Scientist: An aspartate sits on a helix of our target, a FeoA family protein from Synergistota, amid arginines and a hydrophobic patch. A 91-residue minibinder is designed against that site.

The target sequence: MGMAKETRLSELAPGIAARVTGVEGDKDLRRRVLDMGLVPGTEVRVQRRAPLGDPVSVVFRGYELSLRLPEAQSVRVALCGGGCGGCGGCGGCR

The starting binder: SPSAAAIRFETNLIVQYILFYEDVDENSPDAKEIRRLVEGMVRRNLGVVSGARLSKVFRKYFTAKVAEAGGKKSAVELAREAIAEADKELQ

Predicted starting complex, target first:
Amino acid sequence: MGMAKETRLSELAPGIAARVTGVEGDKDLRRRVLDMGLVPGTEVRVQRRAPLGDPVSVVFRGYELSLRLPEAQSVRVALCGGGCGGCGGCGGCR
Amino acid sequence: SPSAAAIRFETNLIVQYILFYEDVDENSPDAKEIRRLVEGMVRRNLGVVSGARLSKVFRKYFTAKVAEAGGKKSAVELAREAIAEADKELQ
């Protein structure tokens, strides 16, 4: 059972870090997300979410990015190893 | 001067951007040429500016070149042109 759990950036709670594994959606959406810097291999952390879940604020490399929900839904991520609730202590997420 | 690991990391992020943006197979001869071109840009500029700044400037020009080309240039040609523009801005 392949257990690197993939999910969507849109599903992460504030404080959780993950690595981008891919970007999905139509070509225009994918390119927009890539242009924001959310490229496979990138480590991102959700900083905060508005009360309705949109927009989603993430941090990558010291930059804060604000994502609309469709953009966050298009980004596939892998969490660091299981059991990492806050991710800051995982070491492997970066 | 930046470490070899830092150069590899920054190069990989920019290469992945181009490959996914233009749907280039990472095992193709074009991907190999893109890697060479991007590594050169990274070596010239990393340390003068941060990796985050470098990649952001590159993406600005790459996106502009894609729009200008209207589908008529290869990813390698687009990368070469965007690198030239990024080098000019950063130097």

How do they meet?

Colleague: The structures and binding effects here are all predictions, so experiments might show something different. That aspartate, target Asp35, takes hydrogen bonds from Tyr17 and Tyr21 on the binder's first helix and from Arg59 and Thr63 on its third. Binder Glu10, Glu22 and Asp23 pair with target Arg61, Arg31 and Arg30, respectively. Each candidate is compared with the template, meaning the best design so far.

Scientist: Is complex formation favoured or disfavoured by the binder mutation Lys32→Arg?

Colleague: Favoured, in the prediction, so this becomes the template. Neither side chain at this second-helix position keeps contact with the target. Binder Leu13 gains packing against target Val39, so the benefit may be indirect.

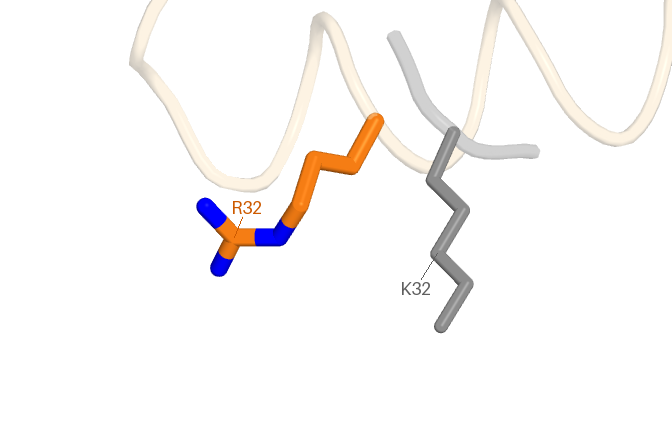
Lys32→Arg is shown with the old side chain gray and the new one orange; target residues, blue in close-ups, are too distant to appear here. Dashes in these pictures mark polar contacts in a single prediction; the text counts only contacts that most of the models share.

Scientist: Tell me whether Tyr61→His in the binder affects binding.

Colleague: It seems to: predicted binding weakens, and the template stays. Neither ring steadily touches the target from this third-helix position, so the contacts don't explain the loss.

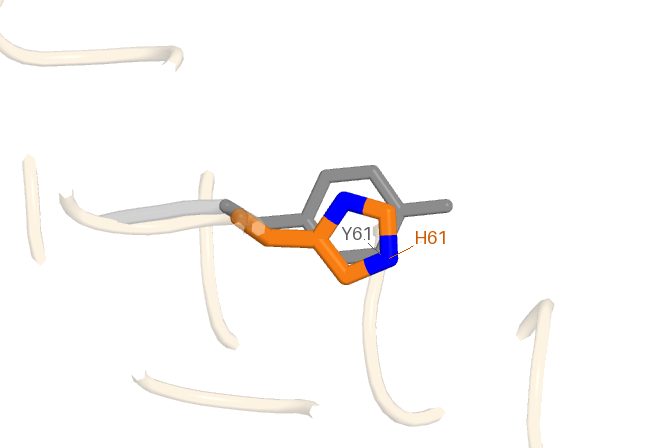
Tyr61→His is shown with no target residue near enough to draw.

Scientist: After Arg59→Asp, how well does the binder bind?

Colleague: Far less well, the prediction says. Arginine hydrogen-bonds to the backbone of target Asp35, whereas the candidate has no reliable bound arrangement. Aspartate cannot donate that bond, and its charge may repel Asp35.

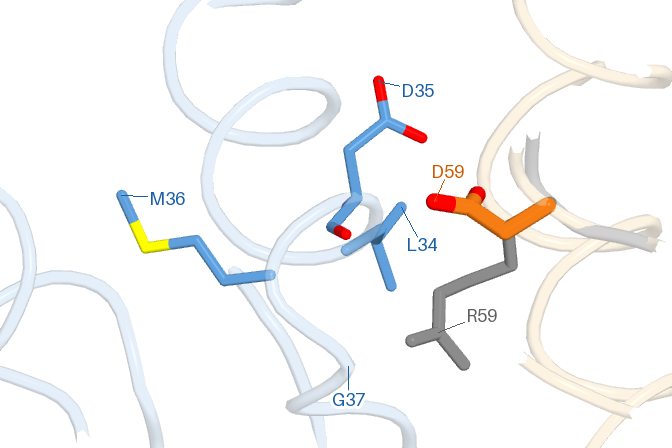
Arg59→Asp is overlaid on the template's pose beside target Leu34, Asp35, Met36 and Gly37.

Scientist: Does the binder attach better after Glu22→Met?

Colleague: No, it is predicted to attach much less well. Glu22, on the first helix, forms a salt bridge with target Arg31. Neutral methionine cannot, which may be why no convincing complex emerges.

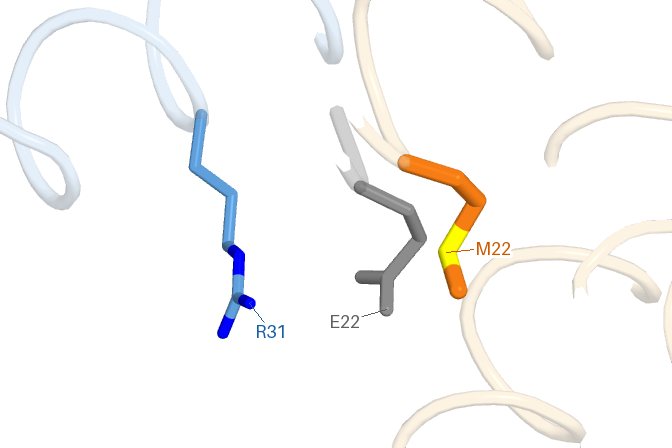
Glu22→Met is shown with target Arg31.

Scientist: Does Arg59→Met bring stronger binding than the template's?

Colleague: No, computed binding weakens sharply, and the binder's placement becomes uncertain. Methionine is long and uncharged, but it too cannot donate a hydrogen bond to the backbone of target Asp35. That suggests avoiding a negative charge here is not enough.

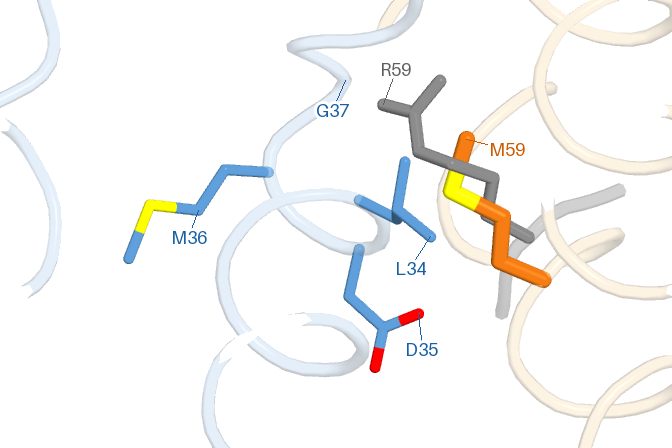
Arg59→Met appears beside target Leu34, Asp35, Met36 and Gly37.

Scientist: Is complex formation favoured or disfavoured by Glu10→Tyr?

Colleague: Strongly disfavoured, as modelled, with no dependable docking. Glu10 ties the first helix to target Arg61 through a salt bridge, and a neutral aromatic ring apparently cannot stand in for that charge.

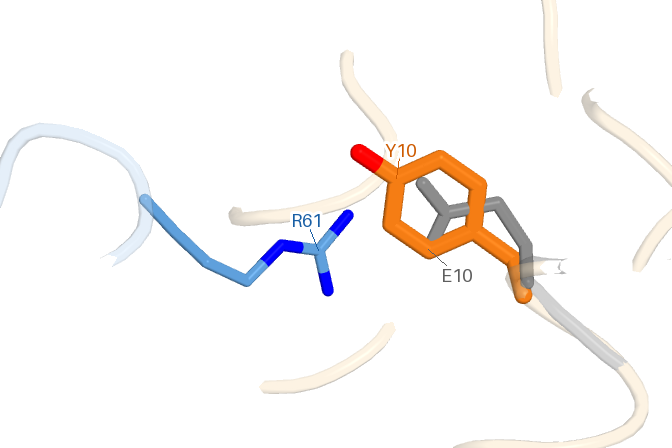
Glu10→Tyr is overlaid on the template's pose near target Arg61.

Scientist: Tell me whether Tyr21→Asn affects binding.

Colleague: It seems to: predicted binding falls steeply. In the template, Tyr21 lies against target Arg31 and Leu34 and has a backbone hydrogen bond with Arg31. The candidate finds no clear placement, perhaps because small, polar asparagine cannot cover that surface.

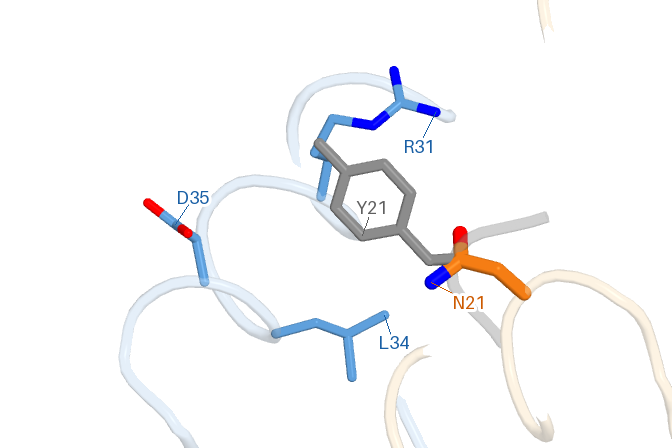
Tyr21→Asn is shown with target Arg31, Leu34 and Asp35.

Scientist: After Tyr21→Trp, how well does it bind?

Colleague: Much less well, by prediction. Tyrosine's packing on target Arg31 and Leu34 gives way to an uncertain complex. Tryptophan offers plenty of aromatic surface, so its bulk or shape may not suit the site.

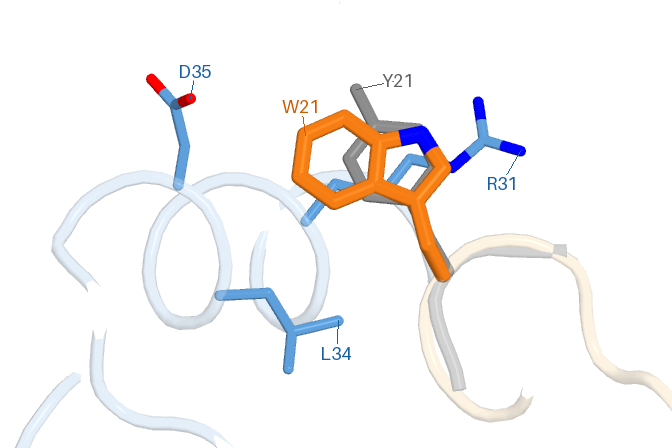
Tyr21→Trp appears beside target Arg31, Leu34 and Asp35.

Scientist: Would you say the binder attaches better after Gly51→Trp?

Colleague: No, modelled attachment is far poorer. Glycine, on the third helix, only grazes target Arg61. Tryptophan packs against it, but binder Thr63 loses its hydrogen bond to target Asp35. The large ring may shift the helix, buying one contact at the cost of the wider fit.

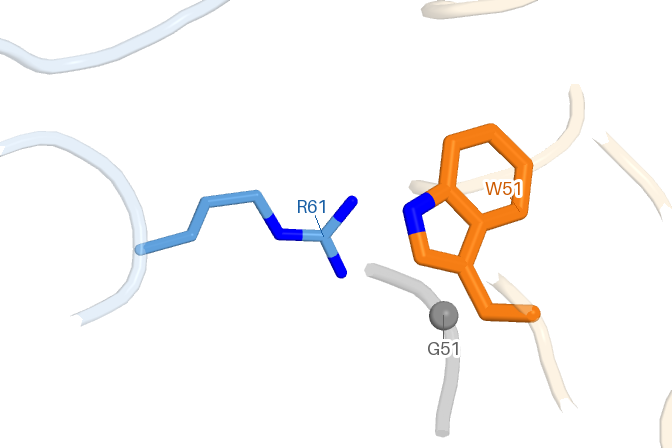
Gly51→Trp is shown with target Arg61.

Scientist: Does Ser55→Tyr give stronger binding than the template's?

Colleague: No, binding is expected to weaken greatly. Serine, one turn further along, just brushes target Arg61, and with tyrosine the binder has no settled position. There may be too little room for a ring. The template still carries only Lys32→Arg.

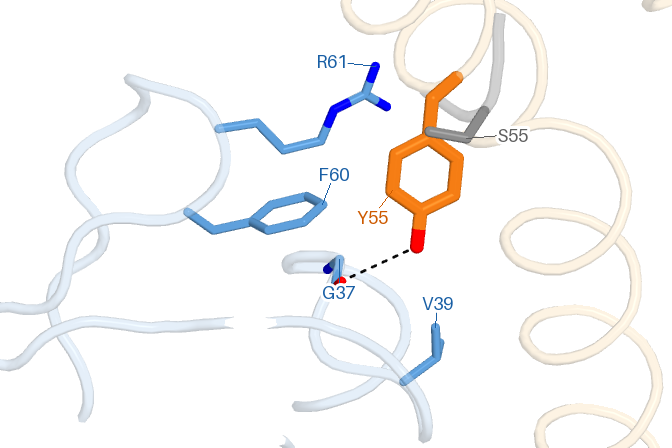
Ser55→Tyr appears with target Gly37, Val39, Phe60 and Arg61.

Scientist: Is complex formation favoured or disfavoured by Lys56→Leu?

Colleague: Favoured, as computed, and the candidate becomes the template. Neither residue holds a lasting target contact, so the interface offers no explanation. Leucine suits helices and might steady the third, but that is conjecture.

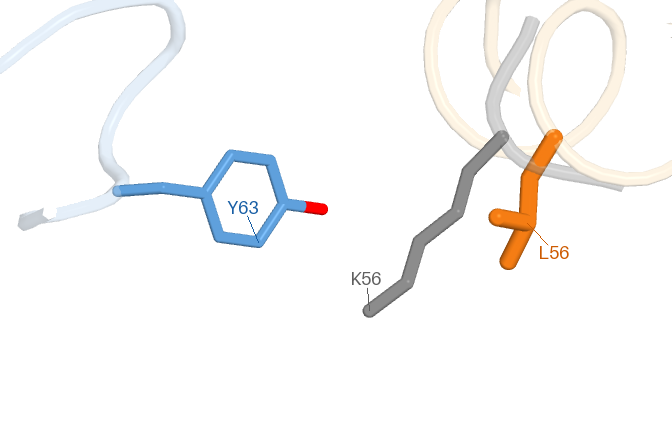
Lys56→Leu is shown with target Tyr63.

Scientist: Tell me whether Tyr21→Phe affects binding.

Colleague: It seems to: modelled binding is far weaker. Phenylalanine could in principle keep tyrosine's packing on target Arg31 and Leu34, yet no trustworthy complex appears. Only the hydroxyl differs, so it probably matters, although the starting design's hydrogen bond from Tyr21 to target Asp35 is not evident in this template.

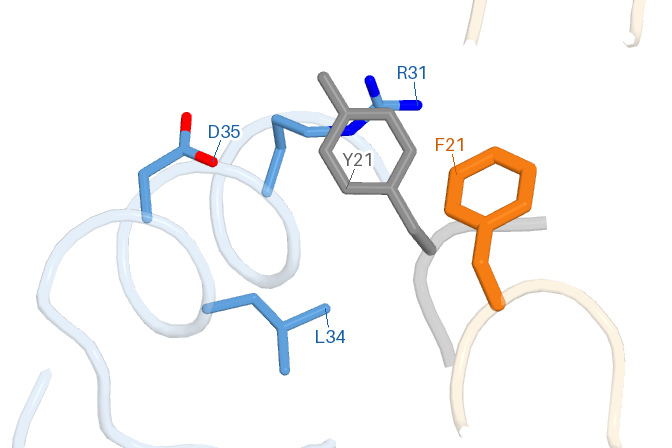
Tyr21→Phe appears beside target Arg31, Leu34 and Asp35.

Scientist: After Thr63→Ser, how well does the binder bind?

Colleague: Probably better, according to the prediction, and the mutation joins the template. By now threonine only skims target Asp35, as does serine, but binder Tyr21 gains packing against that aspartate. Removing a methyl group may let the surfaces settle together.

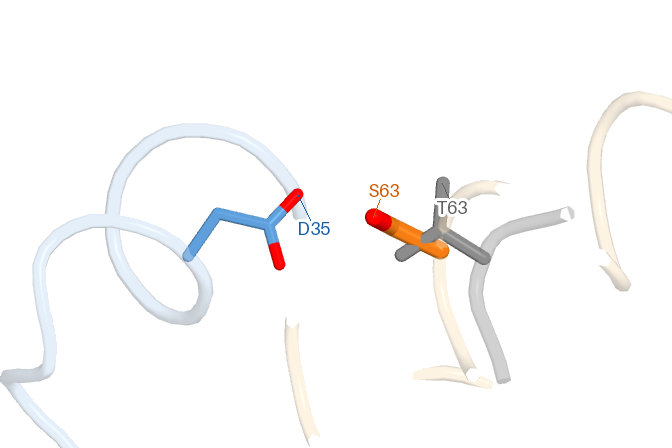
Thr63→Ser is shown with target Asp35.

Scientist: Does it attach better after Gln16→Asp?

Colleague: No, it is predicted to attach less well. Glutamine, on the first helix, rests against target Pro40, while aspartate scarcely reaches Val39 and Pro40. A shorter, charged side chain seems a poor match for this nonpolar loop.

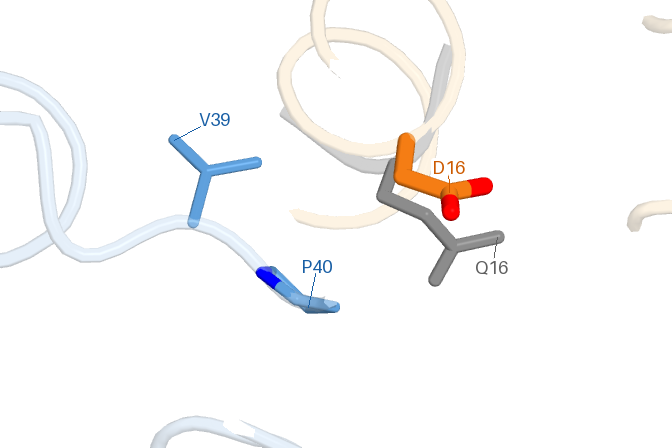
Gln16→Asp appears beside target Val39 and Pro40.

Scientist: On the current template, does Tyr21→Trp bring stronger binding?

Colleague: No, computed binding again drops sharply, leaving no credible pose. Tyr21 now packs against and hydrogen-bonds to target Asp35, besides its contacts with Arg31 and Leu34. Tryptophan presumably cannot reproduce that geometry.

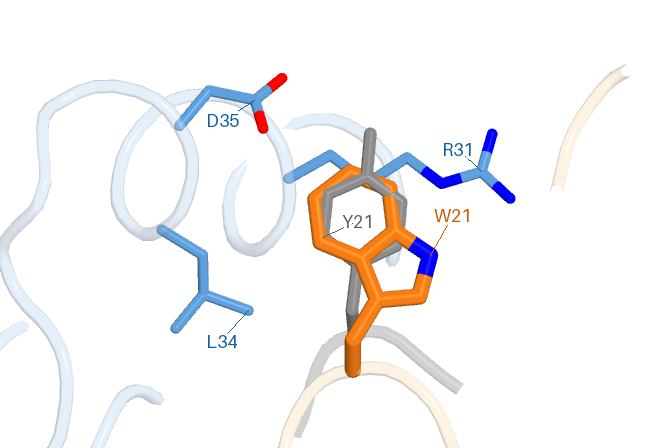
Tyr21→Trp is shown with target Arg31, Leu34 and Asp35.

Scientist: Is complex formation favoured or disfavoured by Tyr17→Val?

Colleague: Heavily disfavoured in the prediction, with no well-defined complex. Tyr17 lies across target Leu34, Asp35 and Val39 and hydrogen-bonds to Asp35. Valine lacks both the reach and the hydroxyl, and either loss could be responsible.

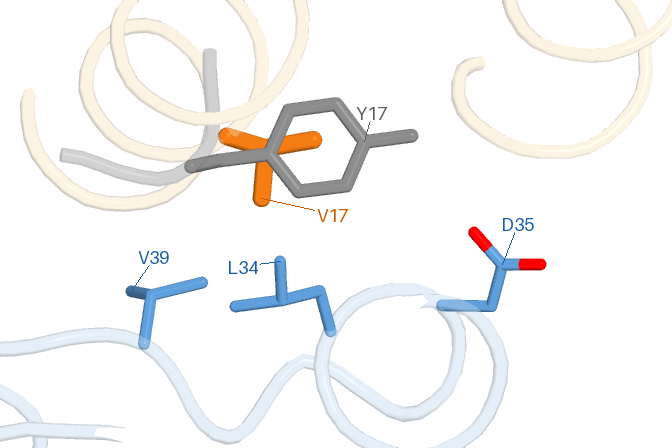
Tyr17→Val appears beside target Leu34, Asp35 and Val39.

Scientist: Tell me whether Phe9→Ile affects binding.

Colleague: It doesn't appear to: predicted binding is about the same, so the template stays. Phenylalanine, on the first helix, lightly touches target Arg19, Gly41 and Arg61, and isoleucine makes no persistent contact. Those glancing contacts probably contribute little.

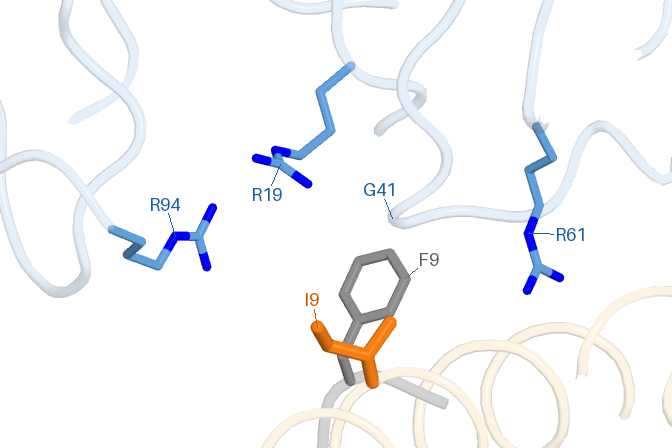
Phe9→Ile is shown with target Arg19, Gly41, Arg61 and Arg94.

Scientist: Which design is best overall?

Colleague: The one carrying Lys32→Arg/Lys56→Leu/Thr63→Ser. It is predicted to bind far better than the start, though none of its new side chains makes substantial contact with the target.

Its sequence: SPSAAAIRFETNLIVQYILFYEDVDENSPDAREIRRLVEGMVRRNLGVVSGARLSLVFRKYFSAKVAEAGGKKSAVELAREAIAEADKELQ

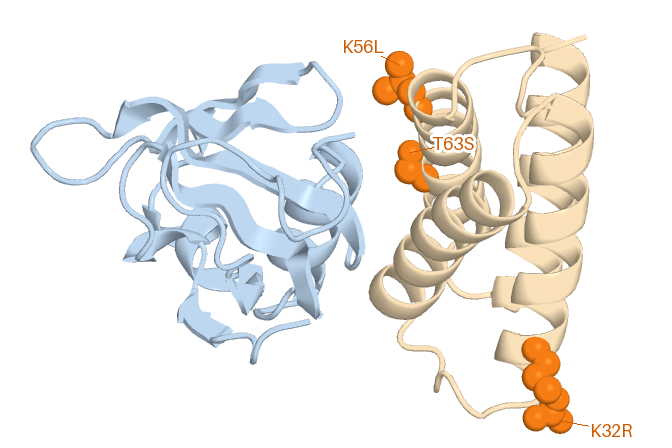
The final complex shows the target in pale blue and the binder in pale orange, with side chains that differ from the start as orange spheres.

Scientist: So what does this target want from a binder?

Colleague: The predictions favour tyrosines at binder positions 17 and 21, their rings covering target Leu34 and their hydroxyls available to Asp35, with binder Arg59 bonding to that aspartate's backbone. They favour acidic side chains at binder positions 10 and 22, facing target Arg61 and Arg31, and glutamine over aspartate at 16, against target Pro40. Binder Leu13 and Phe20 add packing and Asp23 pairs with target Arg30, though no candidate tests those three.

Around that core, the predictions prefer Arg32, Leu56, Tyr61 and Ser63 in the binder and tolerate isoleucine at 9. They argue against bulky rings at 51 and 55, against giving up Arg59 or either tested salt bridge, and against replacing the central tyrosines, even with another aromatic residue at 21.